# A nanobody against the NBR1 PB1 domain

How does a binder cover exposed nonpolar side chains while also satisfying the backbone of a strand edge and accommodating nearby acidic residues? That was the problem posed by this site on the PB1 domain of rat Next to BRCA1 gene 1 protein (NBR1). All structures and binding effects described here were predicted by a model, and none is an experimental finding.

Target sequence: QVTLNVTFKNETQSFLVSDPENTTWADVEAMVKVSFDLNTIQIKYLDEENEEISINSQGEYEEALKMANIKQGNQLQMQVHEG

Starting nanobody: QWQLVESGGGLVQAGGSLRLSCTASGFDFSKTLIGWYRQTAGNEREWVAFITSNGGGMYADSVKGRFTISRDNAKNTVYLQMNSLKPEDTAVYYCAAVDVATGRSSWGQGTPVTVSS

The predicted pose of the binder on its target:
Amino acid sequence: QVTLNVTFKNETQSFLVSDPENTTWADVEAMVKVSFDLNTIQIKYLDEENEEISINSQGEYEEALKMANIKQGNQLQMQVHEG
Amino acid sequence: QWQLVESGGGLVQAGGSLRLSCTASGFDFSKTLIGWYRQTAGNEREWVAFITSNGGGMYADSVKGRFTISRDNAKNTVYLQMNSLKPEDTAVYYCAAVDVATGRSSWGQGTPVTVSS
């Protein structure tokens, strides 16, 4: 399982994904849009060195999860940008 | 049009359990992200738990380990099993359905839950 710490305009909401194999990037993106009441978003995560990396596909999401598992205690810091 | 009907709310003692149900009609339930938000008096609505079309669960930190979300696609129903309830879980619980492709959502009328100490 992995915790997504999702921030929009200095407001952070934490999401526990209990079964990542059954949760797609599309699912996460849709939930973020509804939770923050947004239509078009860009999501980036922070790597171990606090550098922003964009997530634009399922594959990039899976790489982010892998990094979170190996290097960040199964937590992923995500920044949401409108537009 | 999409319709969502919640049930199972009520009054319960702290430490008790409730099971909420959300029955959907008017759309393909098996292709939709379904879940629960709650709203407490004087506060903003907060998300609680969601289940994906593939059965993956997502939970707010405040309910992890106490609440379990599940779905029965044959009945077009999502369940929220709420265990170890606390007074701070007192809220109106709303079922929500989200079209994953568009992000468009639909909401139920809400079912009140009161947890007394």

Numbering runs sequentially along each chain and follows no antibody convention. Each mutant was built on the best design so far, called the incumbent.

At the start, binder L33, F50 and M58 gathered around M31 on the target's helix, while binder Y37 and V98 covered target V34. Binder G57 and Y59, in the CDR2 loop, paired their backbones with S18 and L16 on the target's strand.

## CDR2 along the target's strand

The CDR2 edit G56→H was predicted to be very harmful. G56 had only grazed target loop residues D19, N22 and T23. The mutant could not be placed reliably on the target, so crowding by the imidazole ring was a possible explanation only.

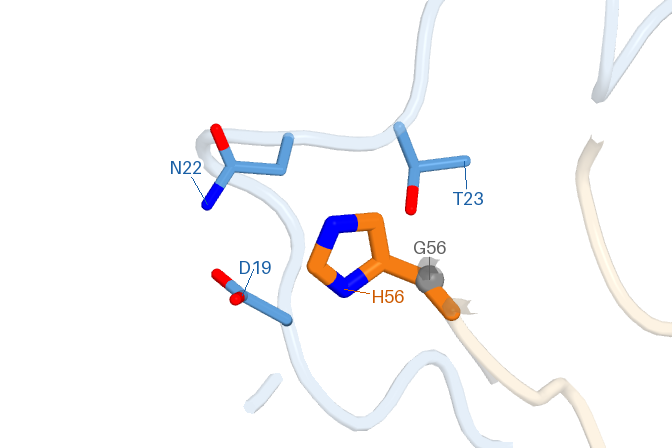
G56→H beside target D19, N22 and T23, with the old side chain gray, the new one orange and target residues blue. Here and below, any dashes link polar atoms that lie close in one sampled model; a bond that most other predictions lack is treated as absent in the text.

Together, M58→L and Y59→L in CDR2 were inferior to the incumbent by the score. L58 still lay against target V17 and T23 but no longer reached M31. L59 kept the backbone hydrogen bond to target L16 and gave up the tyrosine's packing against S18. Either loss could have mattered.

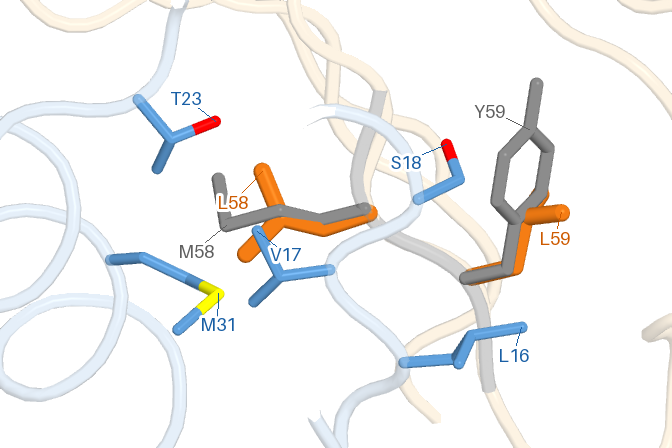
M58→L and Y59→L with target L16, V17, S18, T23 and M31.

With G56→M, the nanobody was expected to be a much weaker binder. Glycine's light touch on the target loop again gave way to an uncertain placement. Methionine is flexible and nonpolar, unlike histidine, which suggested that the trouble lay in adding a sizeable side chain of any kind.

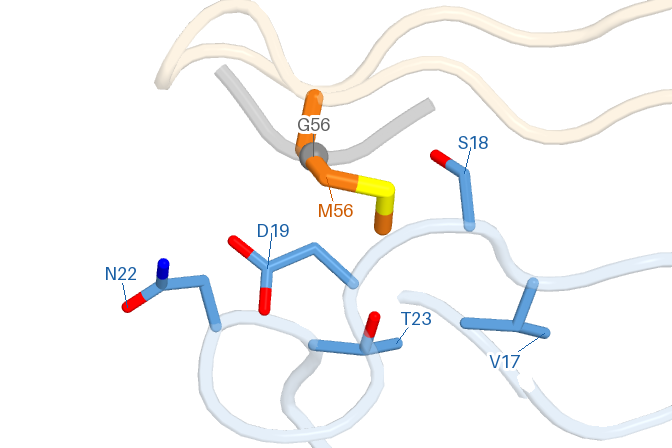
G56→M near target V17, S18, D19, N22 and T23.

One residue along, G57→P was predicted to stabilize the complex, and this mutant became the incumbent. Proline retained the backbone-to-backbone hydrogen bond with target S18 and nestled against that residue, although a second hydrogen bond to S18 and binder Y59's packing there disappeared. Its ring restricts the backbone and may have held CDR2 in a shape suited to the strand.

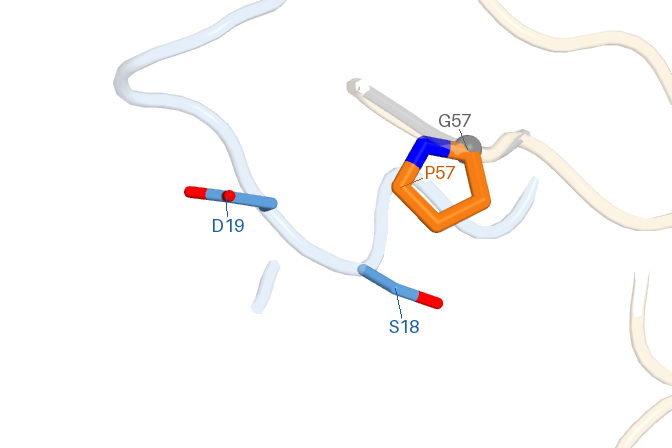
G57→P beside target S18 and D19.

The mutant combining T32→L in CDR1 with M58→V was superior by the score, and both edits were carried forward. Position 32 had no consistent target contact before or after. V58 kept target V17 and M31 while exchanging T23 for F15. A compact, branched side chain plausibly suited this nonpolar patch, but neither edit was tested alone.

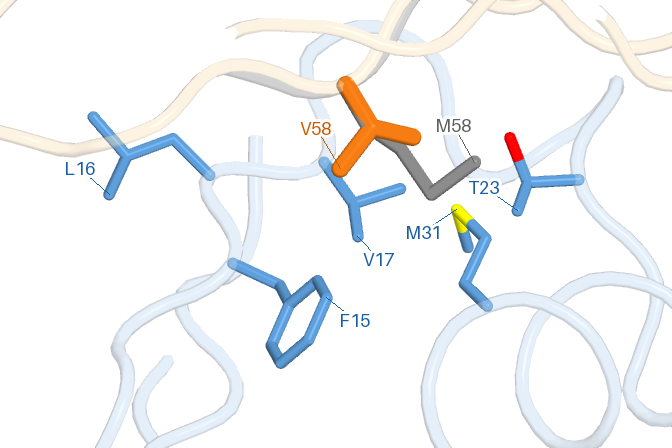
M58→V among target F15, L16, V17, T23 and M31.

S53→P, in CDR2, was predicted to be helpful and joined the incumbent. Serine had made no lasting contact, and proline merely brushed target D27. Meanwhile binder W47 lost its hydrogen bond to target Q13, and binder V100 lost contact with target A30. These contacts did not explain the gain, though loop stiffening might.

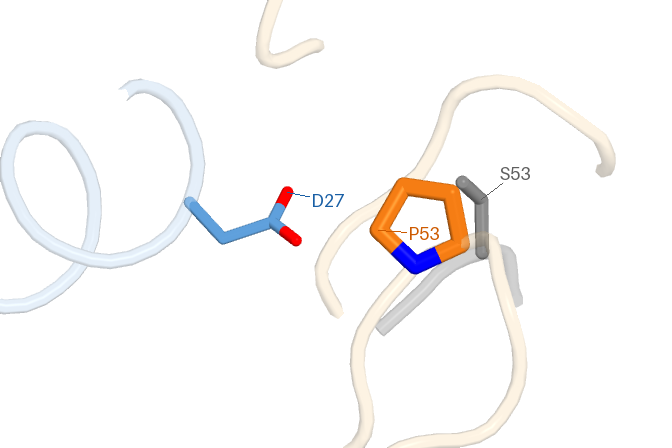
S53→P near target D27.

P57→N was predicted to destabilize the complex. Asparagine preserved the backbone pairing with target S18 and added a backbone hydrogen bond to target D19, and binder W47 regained its bond to Q13. A poorer result despite extra hydrogen bonds fitted the idea that proline contributed through backbone shape.

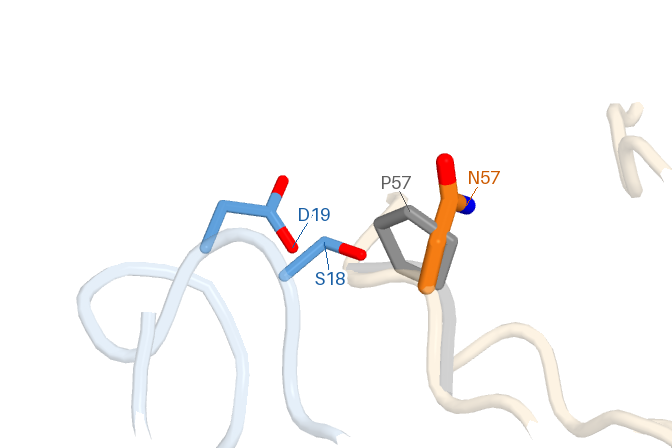
P57→N beside target S18 and D19.

## The helix face and the CDR2 turn

Pairing L33→V in CDR1 with V98→D in CDR3 gave a mutant far inferior by the score. L33 had covered target A30 and M31, whereas the shorter valine met D27. D98 still rested against target V34, putting a carboxylate on a nonpolar surface. Lost helix coverage and the cost of stripping water from a charge were both plausible causes.

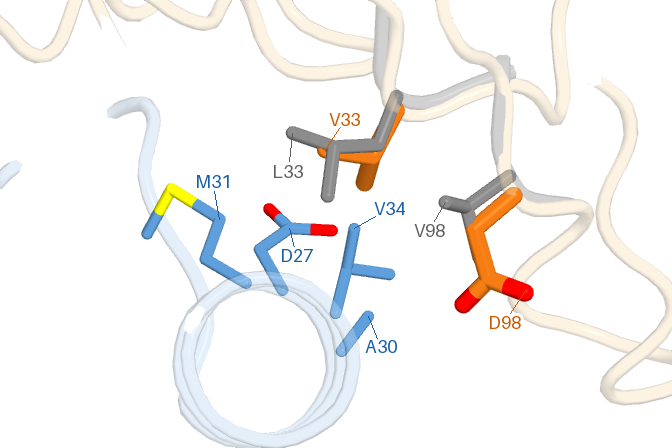
L33→V and V98→D with target D27, A30, M31 and V34.

The reversion V58→M, made alongside V100→P in CDR3, was expected to yield a much weaker binder. Methionine held target V17 and M31 but lost F15, while P100 touched target A26 as valine had. This agreed with a preference for valine at 58, although proline could also have strained CDR3.

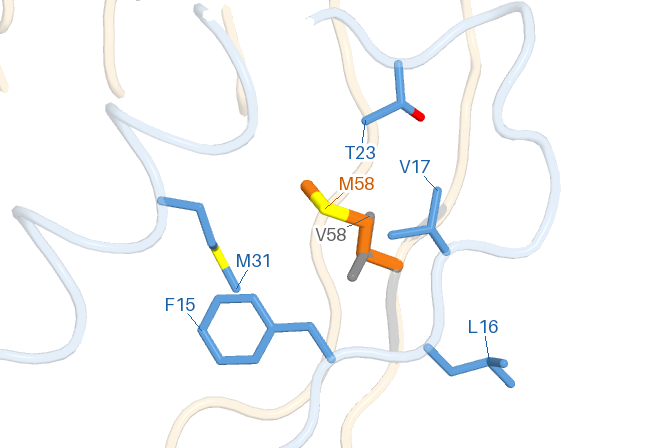
V58→M among target F15, L16, V17, T23 and M31.

In the CDR2 turn, G55→S was predicted to be strongly harmful. Both residues only skimmed target N22, so their contacts offered no explanation. Glycine readily adopts backbone angles that are costly for other residues, and the turn may have needed that freedom.

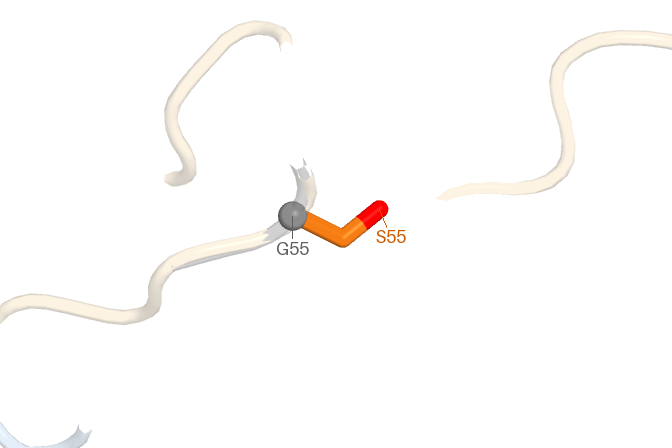
G55→S, with no target residue close enough to be drawn.

F50→R, at the start of CDR2, was predicted to destabilize the complex greatly. Arginine lay against target M31, as phenylalanine had, and formed a hydrogen bond to target S35, but binder Y37 lost its own bond to that serine. The mutant thus traded one hydrogen bond for another while probably paying to put a charge on nonpolar surface.

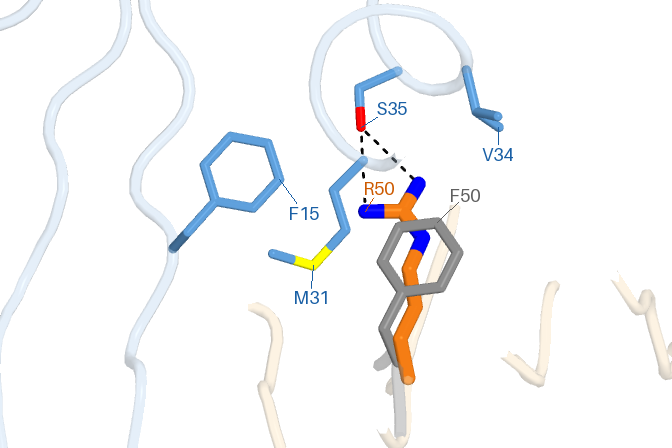
F50→R with target F15, M31, V34 and S35.

By the score, G56→Y was far inferior to the incumbent. Tyrosine pressed against target D19 and N22, which glycine had hardly reached. However, binder T52 lost its hydrogen bond to the N22 backbone and its packing against T23, and binder N54 parted from N22. The ring apparently made room by displacing its neighbours, consistent with the other bulky residues tried here.

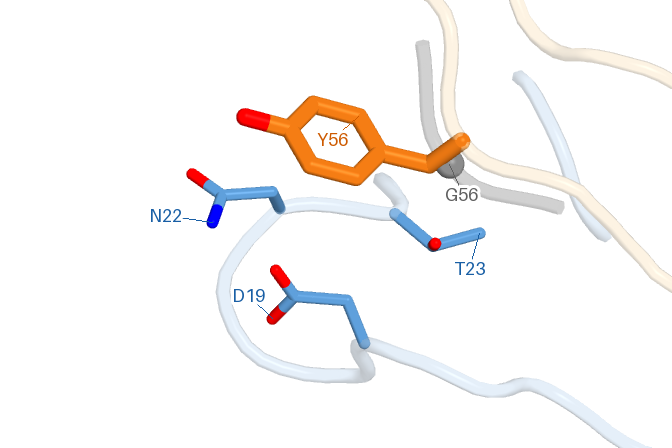
G56→Y beside target D19, N22 and T23.

Combining L33→I with the CDR2 edit T52→E was predicted to be very harmful. In the incumbent, L33 covered target A30 and M31, and T52 bonded to the target's N22 backbone while touching T23 and D27. The mutant had no trustworthy bound arrangement. Repulsion between glutamate and D27 was plausible, but could not be separated from the altered branching at 33.

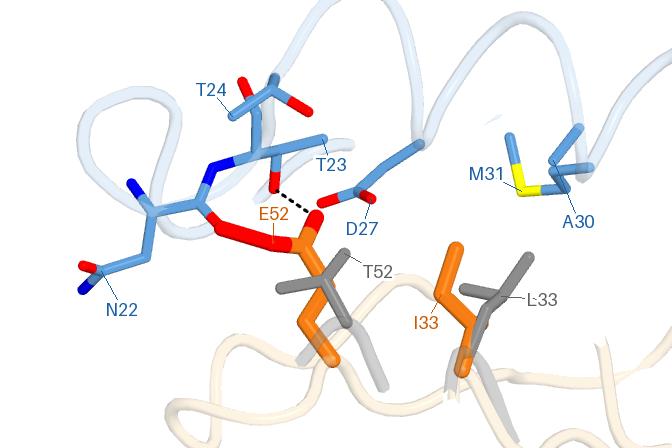
T52→E and L33→I with target N22, T23, T24, D27, A30 and M31.

## The nonpolar patch and its adjoining strand

The V58→W mutant was expected to be a far weaker binder. Tryptophan kept valine's target partners F15, V17 and M31, added L4, T23 and V28, and hydrogen-bonded to T23. Touching more of the target did not mean fitting it better: the large indole may have wedged between strand and helix at the cost of strain.

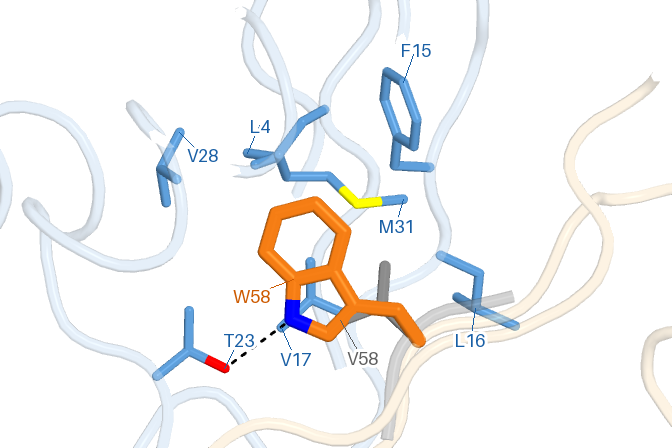
V58→W among target L4, F15, L16, V17, T23, V28 and M31.

L33→S was predicted to destabilize the complex severely. Leucine's coverage of target A30 and M31 vanished, leaving only a glancing contact with D27. As a single edit, this gave the clearest evidence that position 33 needed nonpolar reach toward the helix.

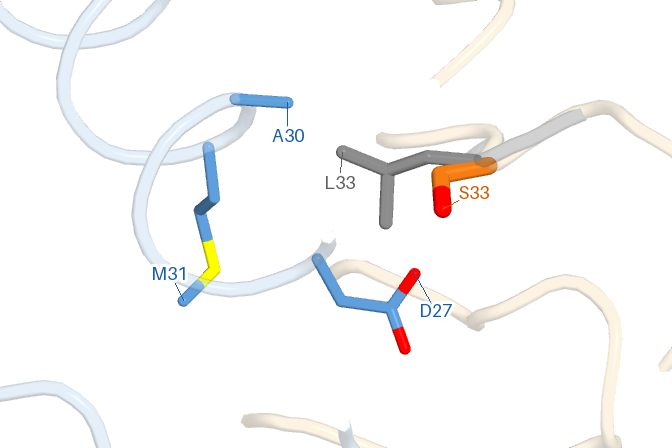
L33→S near target D27, A30 and M31.

F50→P together with Y59→L was much inferior by the score. P50 still touched target M31, and L59 kept the backbone bond to L16. Elsewhere, binder L33 slipped from target A30 and M31 to D27, and binder Y37 lost V34. New contacts, from binder W47 to V34 and from binder D61 to the S14 backbone, apparently could not compensate for this rearrangement.

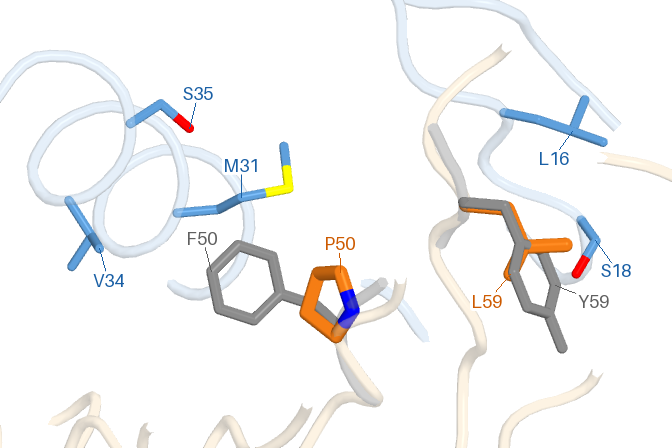
F50→P and Y59→L with target L16, S18, M31, V34 and S35.

On its own, Y59→R was predicted to be harmful. The backbone bond to target L16 survived and binder W47 recovered its bond to target Q13, so the contacts did not account for the decline. Tyrosine may have supported the nanobody's own strand better.

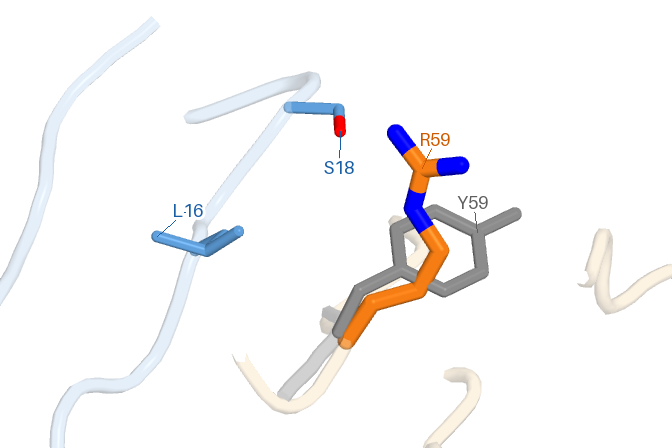
Y59→R beside target L16 and S18.

## The interface as a whole

The best design carried T32→L, S53→P, G57→P and M58→V. It was far superior to the start by the score, and its interface was predicted with confidence.

Final nanobody: QWQLVESGGGLVQAGGSLRLSCTASGFDFSKLLIGWYRQTAGNEREWVAFITPNGGPVYADSVKGRFTISRDNAKNTVYLQMNSLKPEDTAVYYCAAVDVATGRSSWGQGTPVTVSS

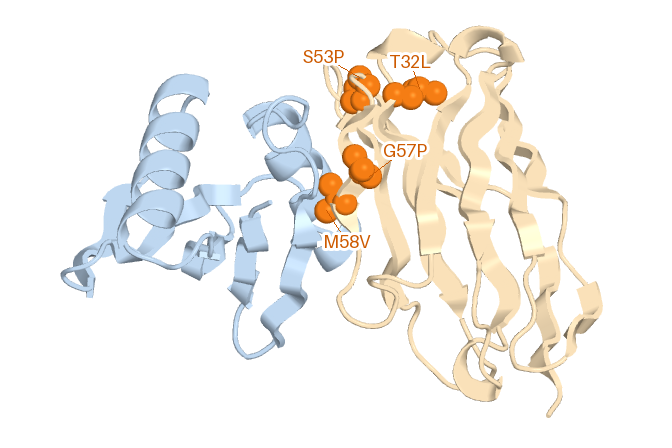
The final complex, with the target pale blue, the binder pale orange and side chains that differ from the start as orange spheres.

On the target's nonpolar patch, the predictions favored hydrophobic binder residues of matched size: leucine at 33 over A30 and M31, phenylalanine at 50 against M31, and valine at 58 among F15, V17 and M31. Binder Y37 and V98 covered target V34, with Y37 also bonding to S35.

Along the target's strand and loop, they favored backbone pairing from binder P57 and Y59 and a hydrogen bond from T52, within a CDR2 that had proline at 53 and glycine at 55 and 56. They disfavored replacing those glycines, putting a bulky ring at 58, shortening 33, or bringing charge onto the nonpolar patch, even when the edit offered a new hydrogen bond.